Editing a minibinder against trigger factor

The surface covered by this binder lay on the FKBP-type PPIase domain of trigger factor from Prochlorococcus marinus. It ran from a hydrophobic pocket lined with phenylalanines and methionines, across a strand and loop rich in acidic residues, to the end of the target chain.

Target sequence: GDIAVVSFSGTYDDDGSAIEGGSSESMDVDLEDGQMIPGFVEGIIGMSLGSEKTVDCHFPDDYSKEDARGRKASFVINLKELKTRELP

The starting design was a helical minibinder of 74 residues: MSVEERIEELIREAFRQGFRTTAYMLERVLEDLRSGRISRRELRRVLEIEAGAVGALSLKPFEPLERFIEELAQ

All structures and outcomes here were computed, with each effect inferred by comparing predicted interfaces, and nothing was measured. Each mutant was built on the template, meaning the best design so far. Edits always refer to binder residues.

The first edit, p.Leu57Met, fell in helix 3, where the leucine nestled among target Phe8, Met27, Met36, Phe40 and Phe75. Predicted binding was reduced. Methionine kept the backbone hydrogen bond to target Ile37 and rested against that residue and the phenylalanines, but lost both target methionines. Branched leucine probably matched the pocket's shape better.

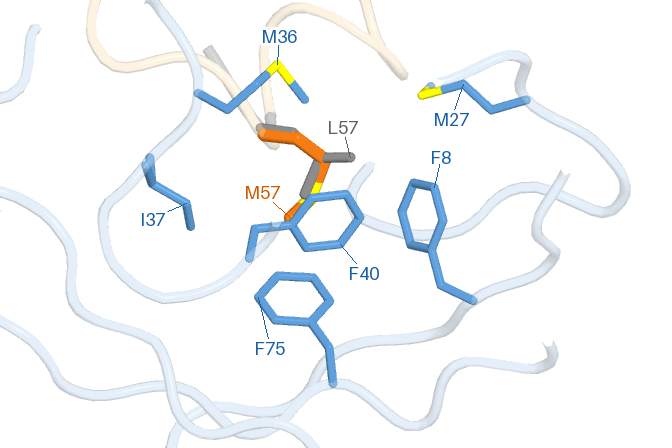
The p.Leu57Met edit, with the old side chain in gray, the new one in orange, and target residues including Phe8, Met27 and Met36 in blue. Throughout, dashed lines are the polar contacts of just the one model drawn; a bond that most other predictions lack is treated as absent in the text.

In the loop after helix 3, p.Leu59Ala replaced a leucine that lay against target Gln35, Ile37 and Pro60. The modelled interaction got weaker. Alanine preserved the backbone hydrogen bond to Gln35 but none of the packing, suggesting that the larger nonpolar side chain mattered.

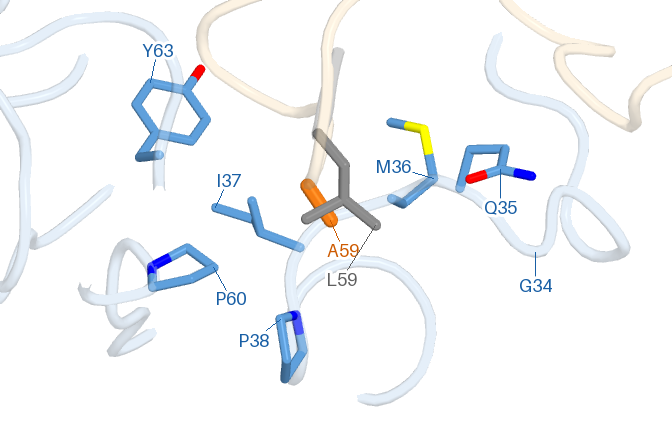
The p.Leu59Ala edit beside target Gln35, Ile37 and Pro60.

The edit p.Thr21Gln changed a helix 2 threonine that touched target Met27 and hydrogen-bonded to target Asp33 and the backbone of Asp30. It was predicted to be neutral and was not kept. Glutamine still bonded to both aspartates while its packing moved to target Val29, Asp33 and Met36, apparently an even trade.

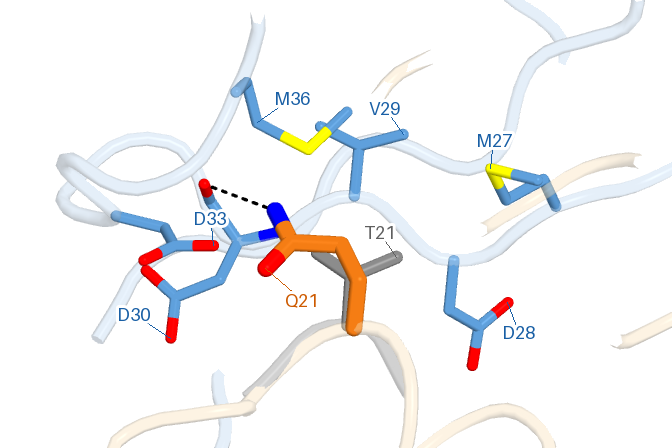
The p.Thr21Gln edit with target Val29, Asp30, Asp33 and Met36.

At the same position, p.Thr21Ile removed the hydroxyl group from the threonine bonded to target Asp30 and Asp33. Predicted binding was essentially unchanged, and threonine stayed. Isoleucine made no hydrogen bonds but fitted against target Met27, Val29, Asp33 and Met36, so added packing may have offset the lost polar contacts.

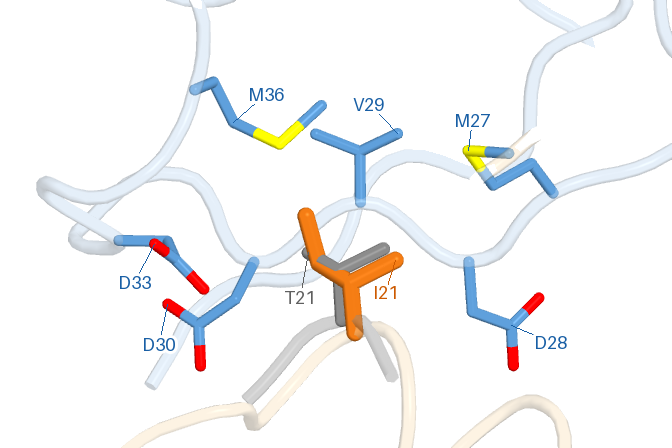
The p.Thr21Ile edit with target Met27, Val29, Asp33 and Met36.

The next mutant combined p.Thr21Met, at that site beside target Asp33, with p.Ala53Trp in helix 3, where alanine only grazed target Phe8, Gly21, Ser23, Ser24 and Met27. The modelled interaction got much weaker, and the binder could not be placed reliably. Tryptophan may have been too bulky for the space, but neither edit was tested alone.

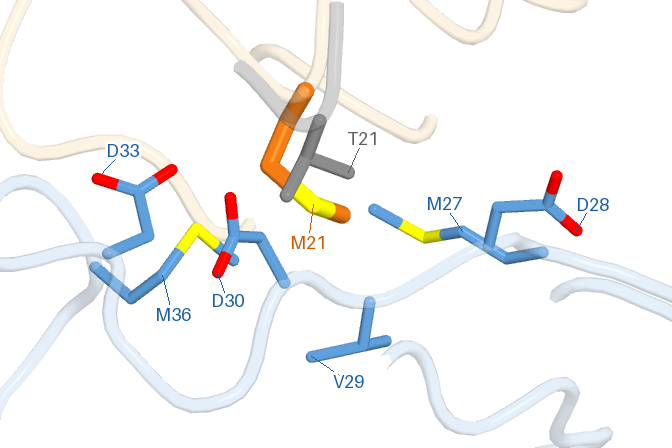
The p.Thr21Met edit near target Met27, Asp30 and Asp33.

With p.Ser58Ala, the change fell on a loop serine whose backbone hydrogen-bonded to target Tyr63. This was predicted to be neutral, leaving the template as it was. Alanine made the same bond, which did not require the serine hydroxyl.

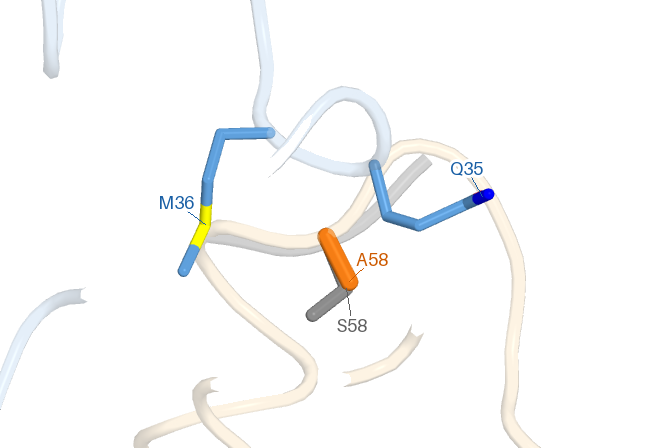
The p.Ser58Ala edit with target Gln35 and Met36.

Another mutant paired p.Phe15Ile with p.Thr21Lys. The phenylalanine, in helix 1, had leaned on target Leu87 and Pro88, while the threonine bonded to target Asp30 and Asp33. Predicted binding was greatly reduced. No trustworthy arrangement of the complex emerged, so contacts could not explain the loss or assign it to either edit.

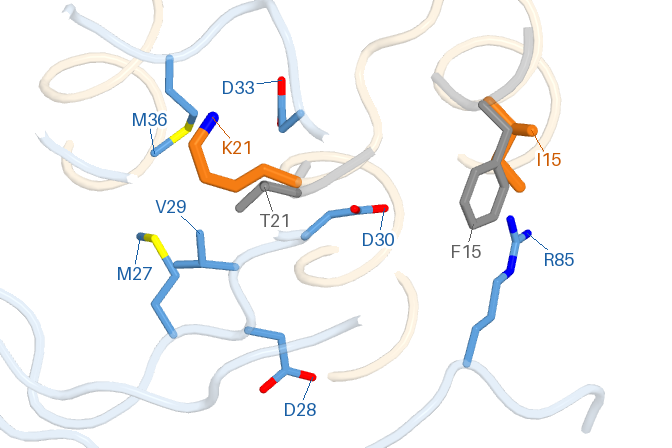
The p.Thr21Lys and p.Phe15Ile edits with target Asp30, Asp33 and Arg85.

In helix 2, p.Arg28Asn replaced an arginine that formed a salt bridge with target Asp28. The modelled interaction got stronger, and this mutant became the template. Asparagine hydrogen-bonded to the same aspartate. At this spot a short, neutral partner may have been easier to accommodate than a long, flexible, charged one.

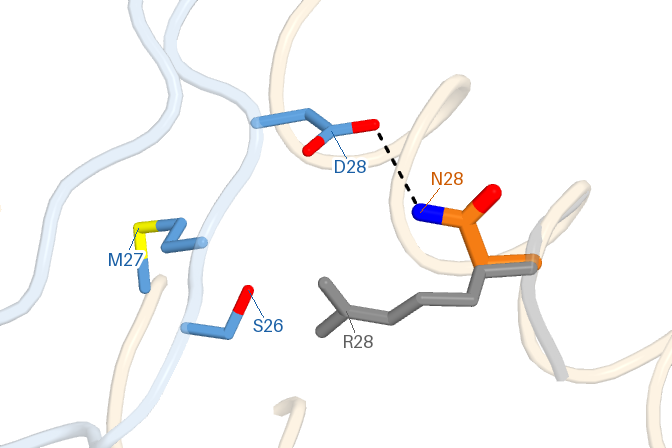
The p.Arg28Asn edit beside target Ser26, Met27 and Asp28.

On that template, p.Leu59Asn altered the loop leucine, which now touched target Gln35, Met36, Ile37 and Pro60. The edit was predicted to be deleterious. Asparagine held the backbone bond to Gln35 and added a hydrogen bond to the Met36 backbone, but packed only against Ile37, and binder Ser58 lost its bond to target Tyr63. As with alanine, reduced nonpolar contact was a likely cause.

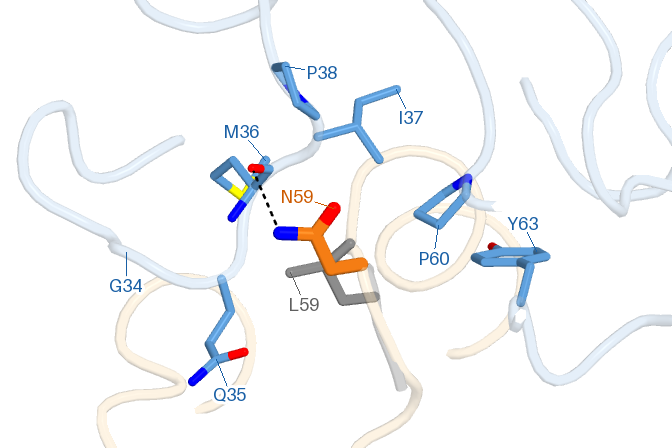
The p.Leu59Asn edit among target Gln35, Met36, Ile37 and Pro60.

The edit p.Leu57Lys replaced the leucine seated among the target's phenylalanines and methionines. Predicted binding was sharply reduced. Lysine touched target Phe8, Ile37 and Phe40 but lost Met27, Met36 and Phe75, and binder Asn28 let go of target Asp28. Burying a charge in an oily pocket probably added a cost that methionine had not paid.

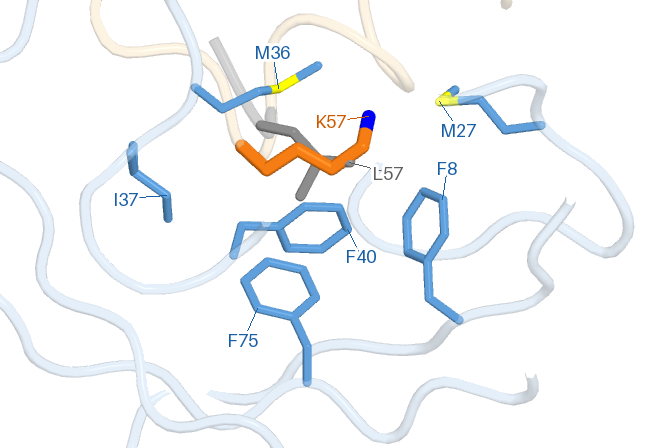
The p.Leu57Lys edit with target Phe8, Ile37, Phe40 and Phe75.

Next, p.Thr21Tyr and p.Leu57Val together changed the threonine bonded to target Asp30 and Asp33 and the leucine in the pocket. The modelled interaction got weaker. Tyrosine lay against target Asp33, Gln35 and Met36 without hydrogen bonds, valine retained leucine's partners, and binder Arg20 lost its salt bridge to target Glu32. Valine may have filled the pocket loosely, or tyrosine may have disturbed its neighbor, but the effects could not be separated.

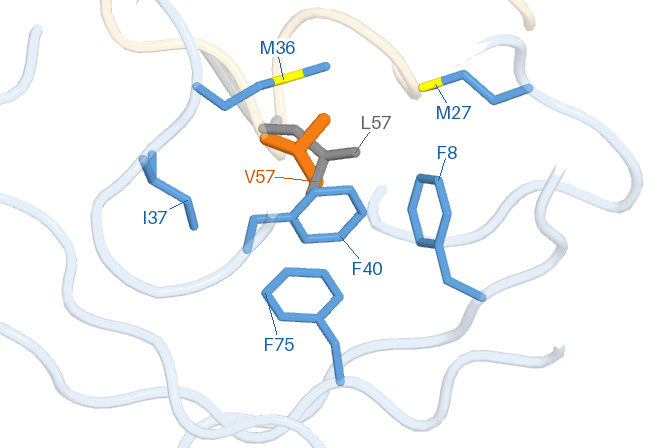
The p.Leu57Val edit with target Phe8, Met27, Met36, Phe40 and Phe75.

The edits p.Ile11Arg in helix 1 and p.Val29Ile in helix 2 changed residues with no consistent contact with the target. Predicted binding was improved, and both joined Asn28 in the template. Ile29 stayed off the interface, while Arg11 sat near target Arg85, normally an unfavorable pairing of like charges. Elsewhere, binder Gly18 gained a backbone hydrogen bond with target Gly34, and binder Tyr24 gained packing against target Asp28 but lost its bond to Asp30. These and other mixed shifts did not clearly explain the gain or single out either edit.

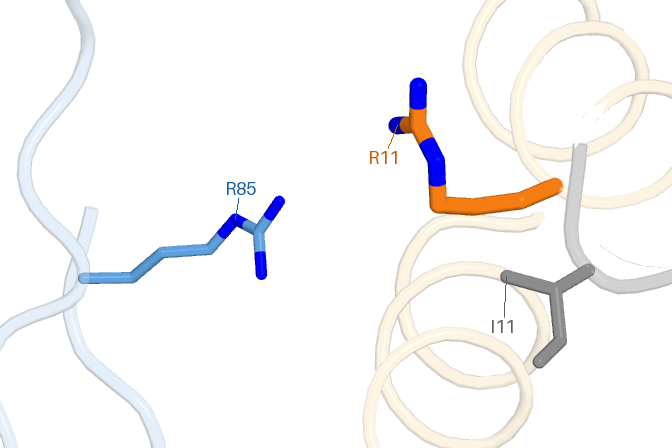
The p.Ile11Arg edit near target Arg85.

Also in helix 1, p.Glu9Ala removed a glutamate that did not engage the target. Predicted binding was unchanged, and the edit was dropped. Alanine made no lasting contact either, as expected for a position outside the interface.

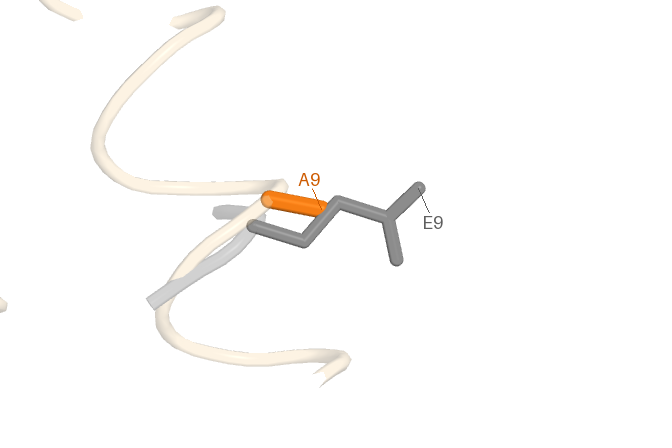
The p.Glu9Ala edit, with no target residue close enough to draw.

The edit p.Glu31Arg reversed the charge of a helix 2 residue that had no regular target partner. It was predicted to be beneficial and was carried into the template. Arginine only brushed target Glu86. A better charge match with that acidic residue was plausible, though so faint a contact could not establish the reason.

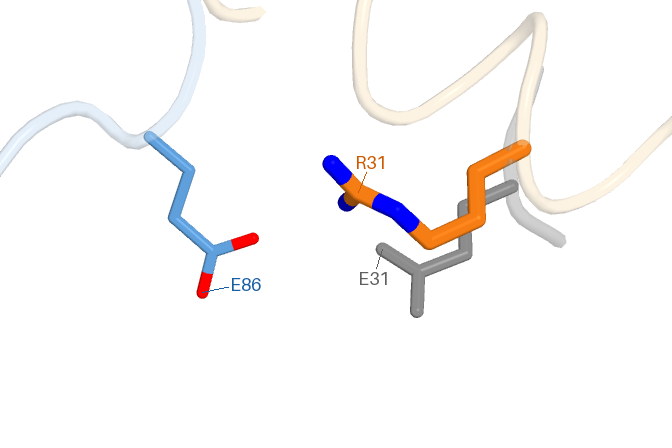
The p.Glu31Arg edit near target Glu86.

Neighbors in helix 2 changed together in p.Ala23Tyr and p.Tyr24Leu. The alanine had scarcely reached target Arg85, while the tyrosine lay against target Ile3, Asp28 and Arg85 and hydrogen-bonded to Lys83. The pair was predicted to be neutral and was not adopted. The new Tyr23 covered target Leu87 and Pro88, and Leu24 touched target Ile3, Asp28 and Asp30, so fresh packing may have balanced the lost contacts.

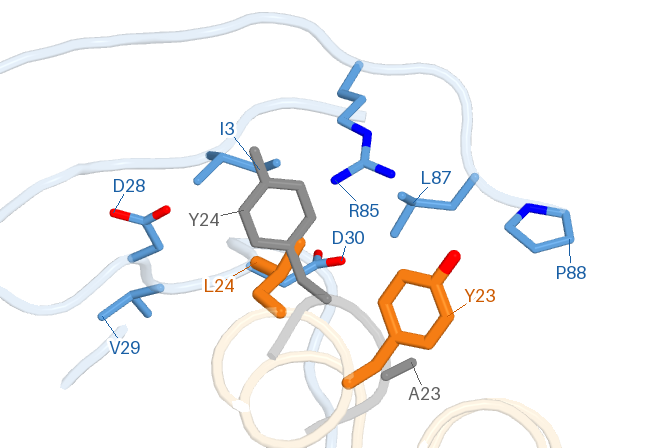
The p.Ala23Tyr and p.Tyr24Leu edits with target Ile3, Asp28, Asp30, Leu87 and Pro88.

The mutant with p.Leu57Phe and p.Leu59Trp replaced both the pocket leucine and the leucine resting on target Gln35, Ile37 and Pro60. The modelled interaction got far weaker. Phenylalanine kept the same pocket partners, whereas tryptophan added a hydrogen bond to Gln35 but lost Ile37 and Pro60. Binder Ala56 and Ser58 also lost contacts with target Gly21 and Tyr63, respectively. One or both large rings may have shifted this segment.

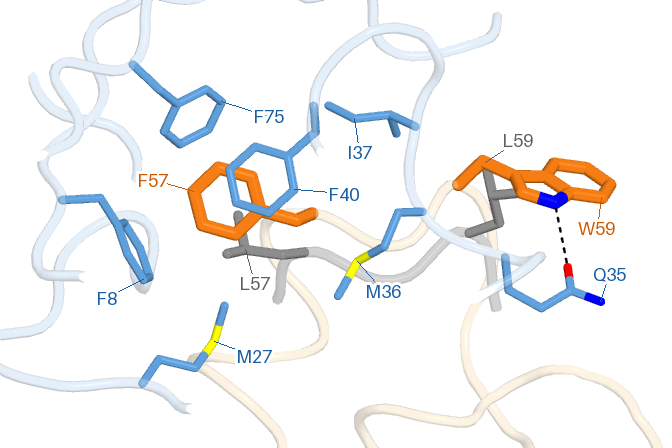
The p.Leu57Phe and p.Leu59Trp edits with target Phe8, Gln35, Ile37 and Phe40.

Back in helix 2, p.Glu27Arg changed a glutamate that formed a salt bridge with target Arg85. Predicted binding was about the same, so the template kept glutamate. Arginine paired with target Glu86 instead and leaned on Leu87. With opposite charges side by side, this part of the target seemed able to accept either sign.

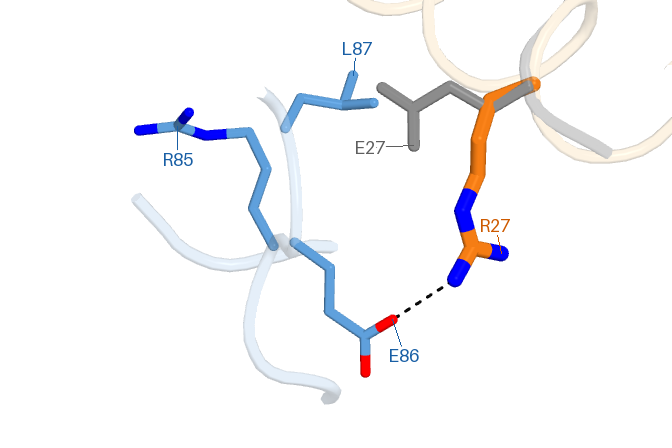
The p.Glu27Arg edit with target Arg85, Glu86 and Leu87.

The same partner of target Arg85 was replaced in p.Glu27Pro. This was predicted to be strongly deleterious. Proline made no persistent target contact, and binder Leu57 lost touch with target Met36. Proline lacks the backbone NH that a helix uses for hydrogen bonding, so it probably distorted helix 2 as well as removing the salt bridge.

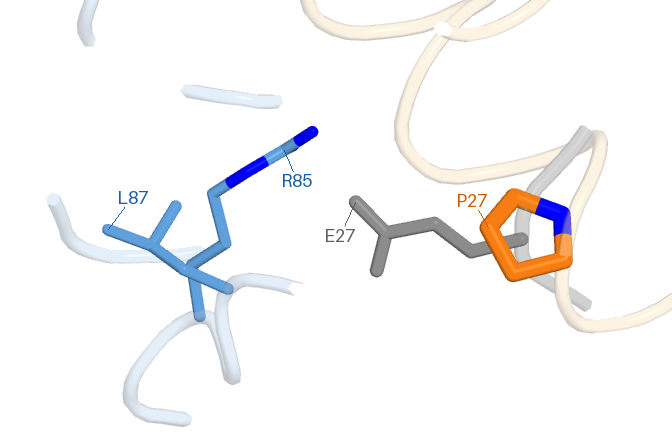
The p.Glu27Pro edit with target Arg85 and Leu87.

The best design overall carried p.Ile11Arg, p.Arg28Asn, p.Val29Ile and p.Glu31Arg. Its predicted binding was greatly improved over the start, and its interface was modelled with confidence.

Final sequence: MSVEERIEELRREAFRQGFRTTAYMLENILRDLRSGRISRRELRRVLEIEAGAVGALSLKPFEPLERFIEELAQ

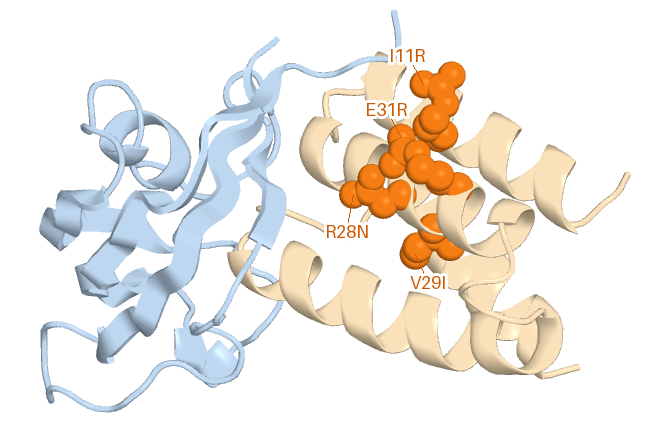
The whole final complex, with the target in pale blue, the binder in pale orange and the side chains that differ from the start as orange spheres.

Taken together, the predictions favored leucine at binder positions 57 and 59, the first filling the target's hydrophobic pocket and the second covering target Gln35, Ile37 and Pro60, each secured by a backbone hydrogen bond. Helix 2 carried much of the remaining interface. There, binder Arg20 paired with target Asp30 and Glu32, binder Tyr24 lay across target Ile3, Asp28 and Arg85, and position 27 formed a salt bridge as either glutamate or arginine. Binder position 21 accepted threonine, glutamine or isoleucine, and positions 9 and 58 tolerated alanine.

The predicted gains came from the margins of the interface. They favored asparagine at position 28, although its bond to target Asp28 was not among the final design's steady contacts, along with arginine at 31 and the Arg11 and Ile29 pair. The predictions argued against methionine and especially lysine at 57, small or polar residues at 59, large aromatics at both together, and proline within helix 2. They also disfavored pairing binder Met21 with Trp53, Ile15 with Lys21, or Tyr21 with Val57.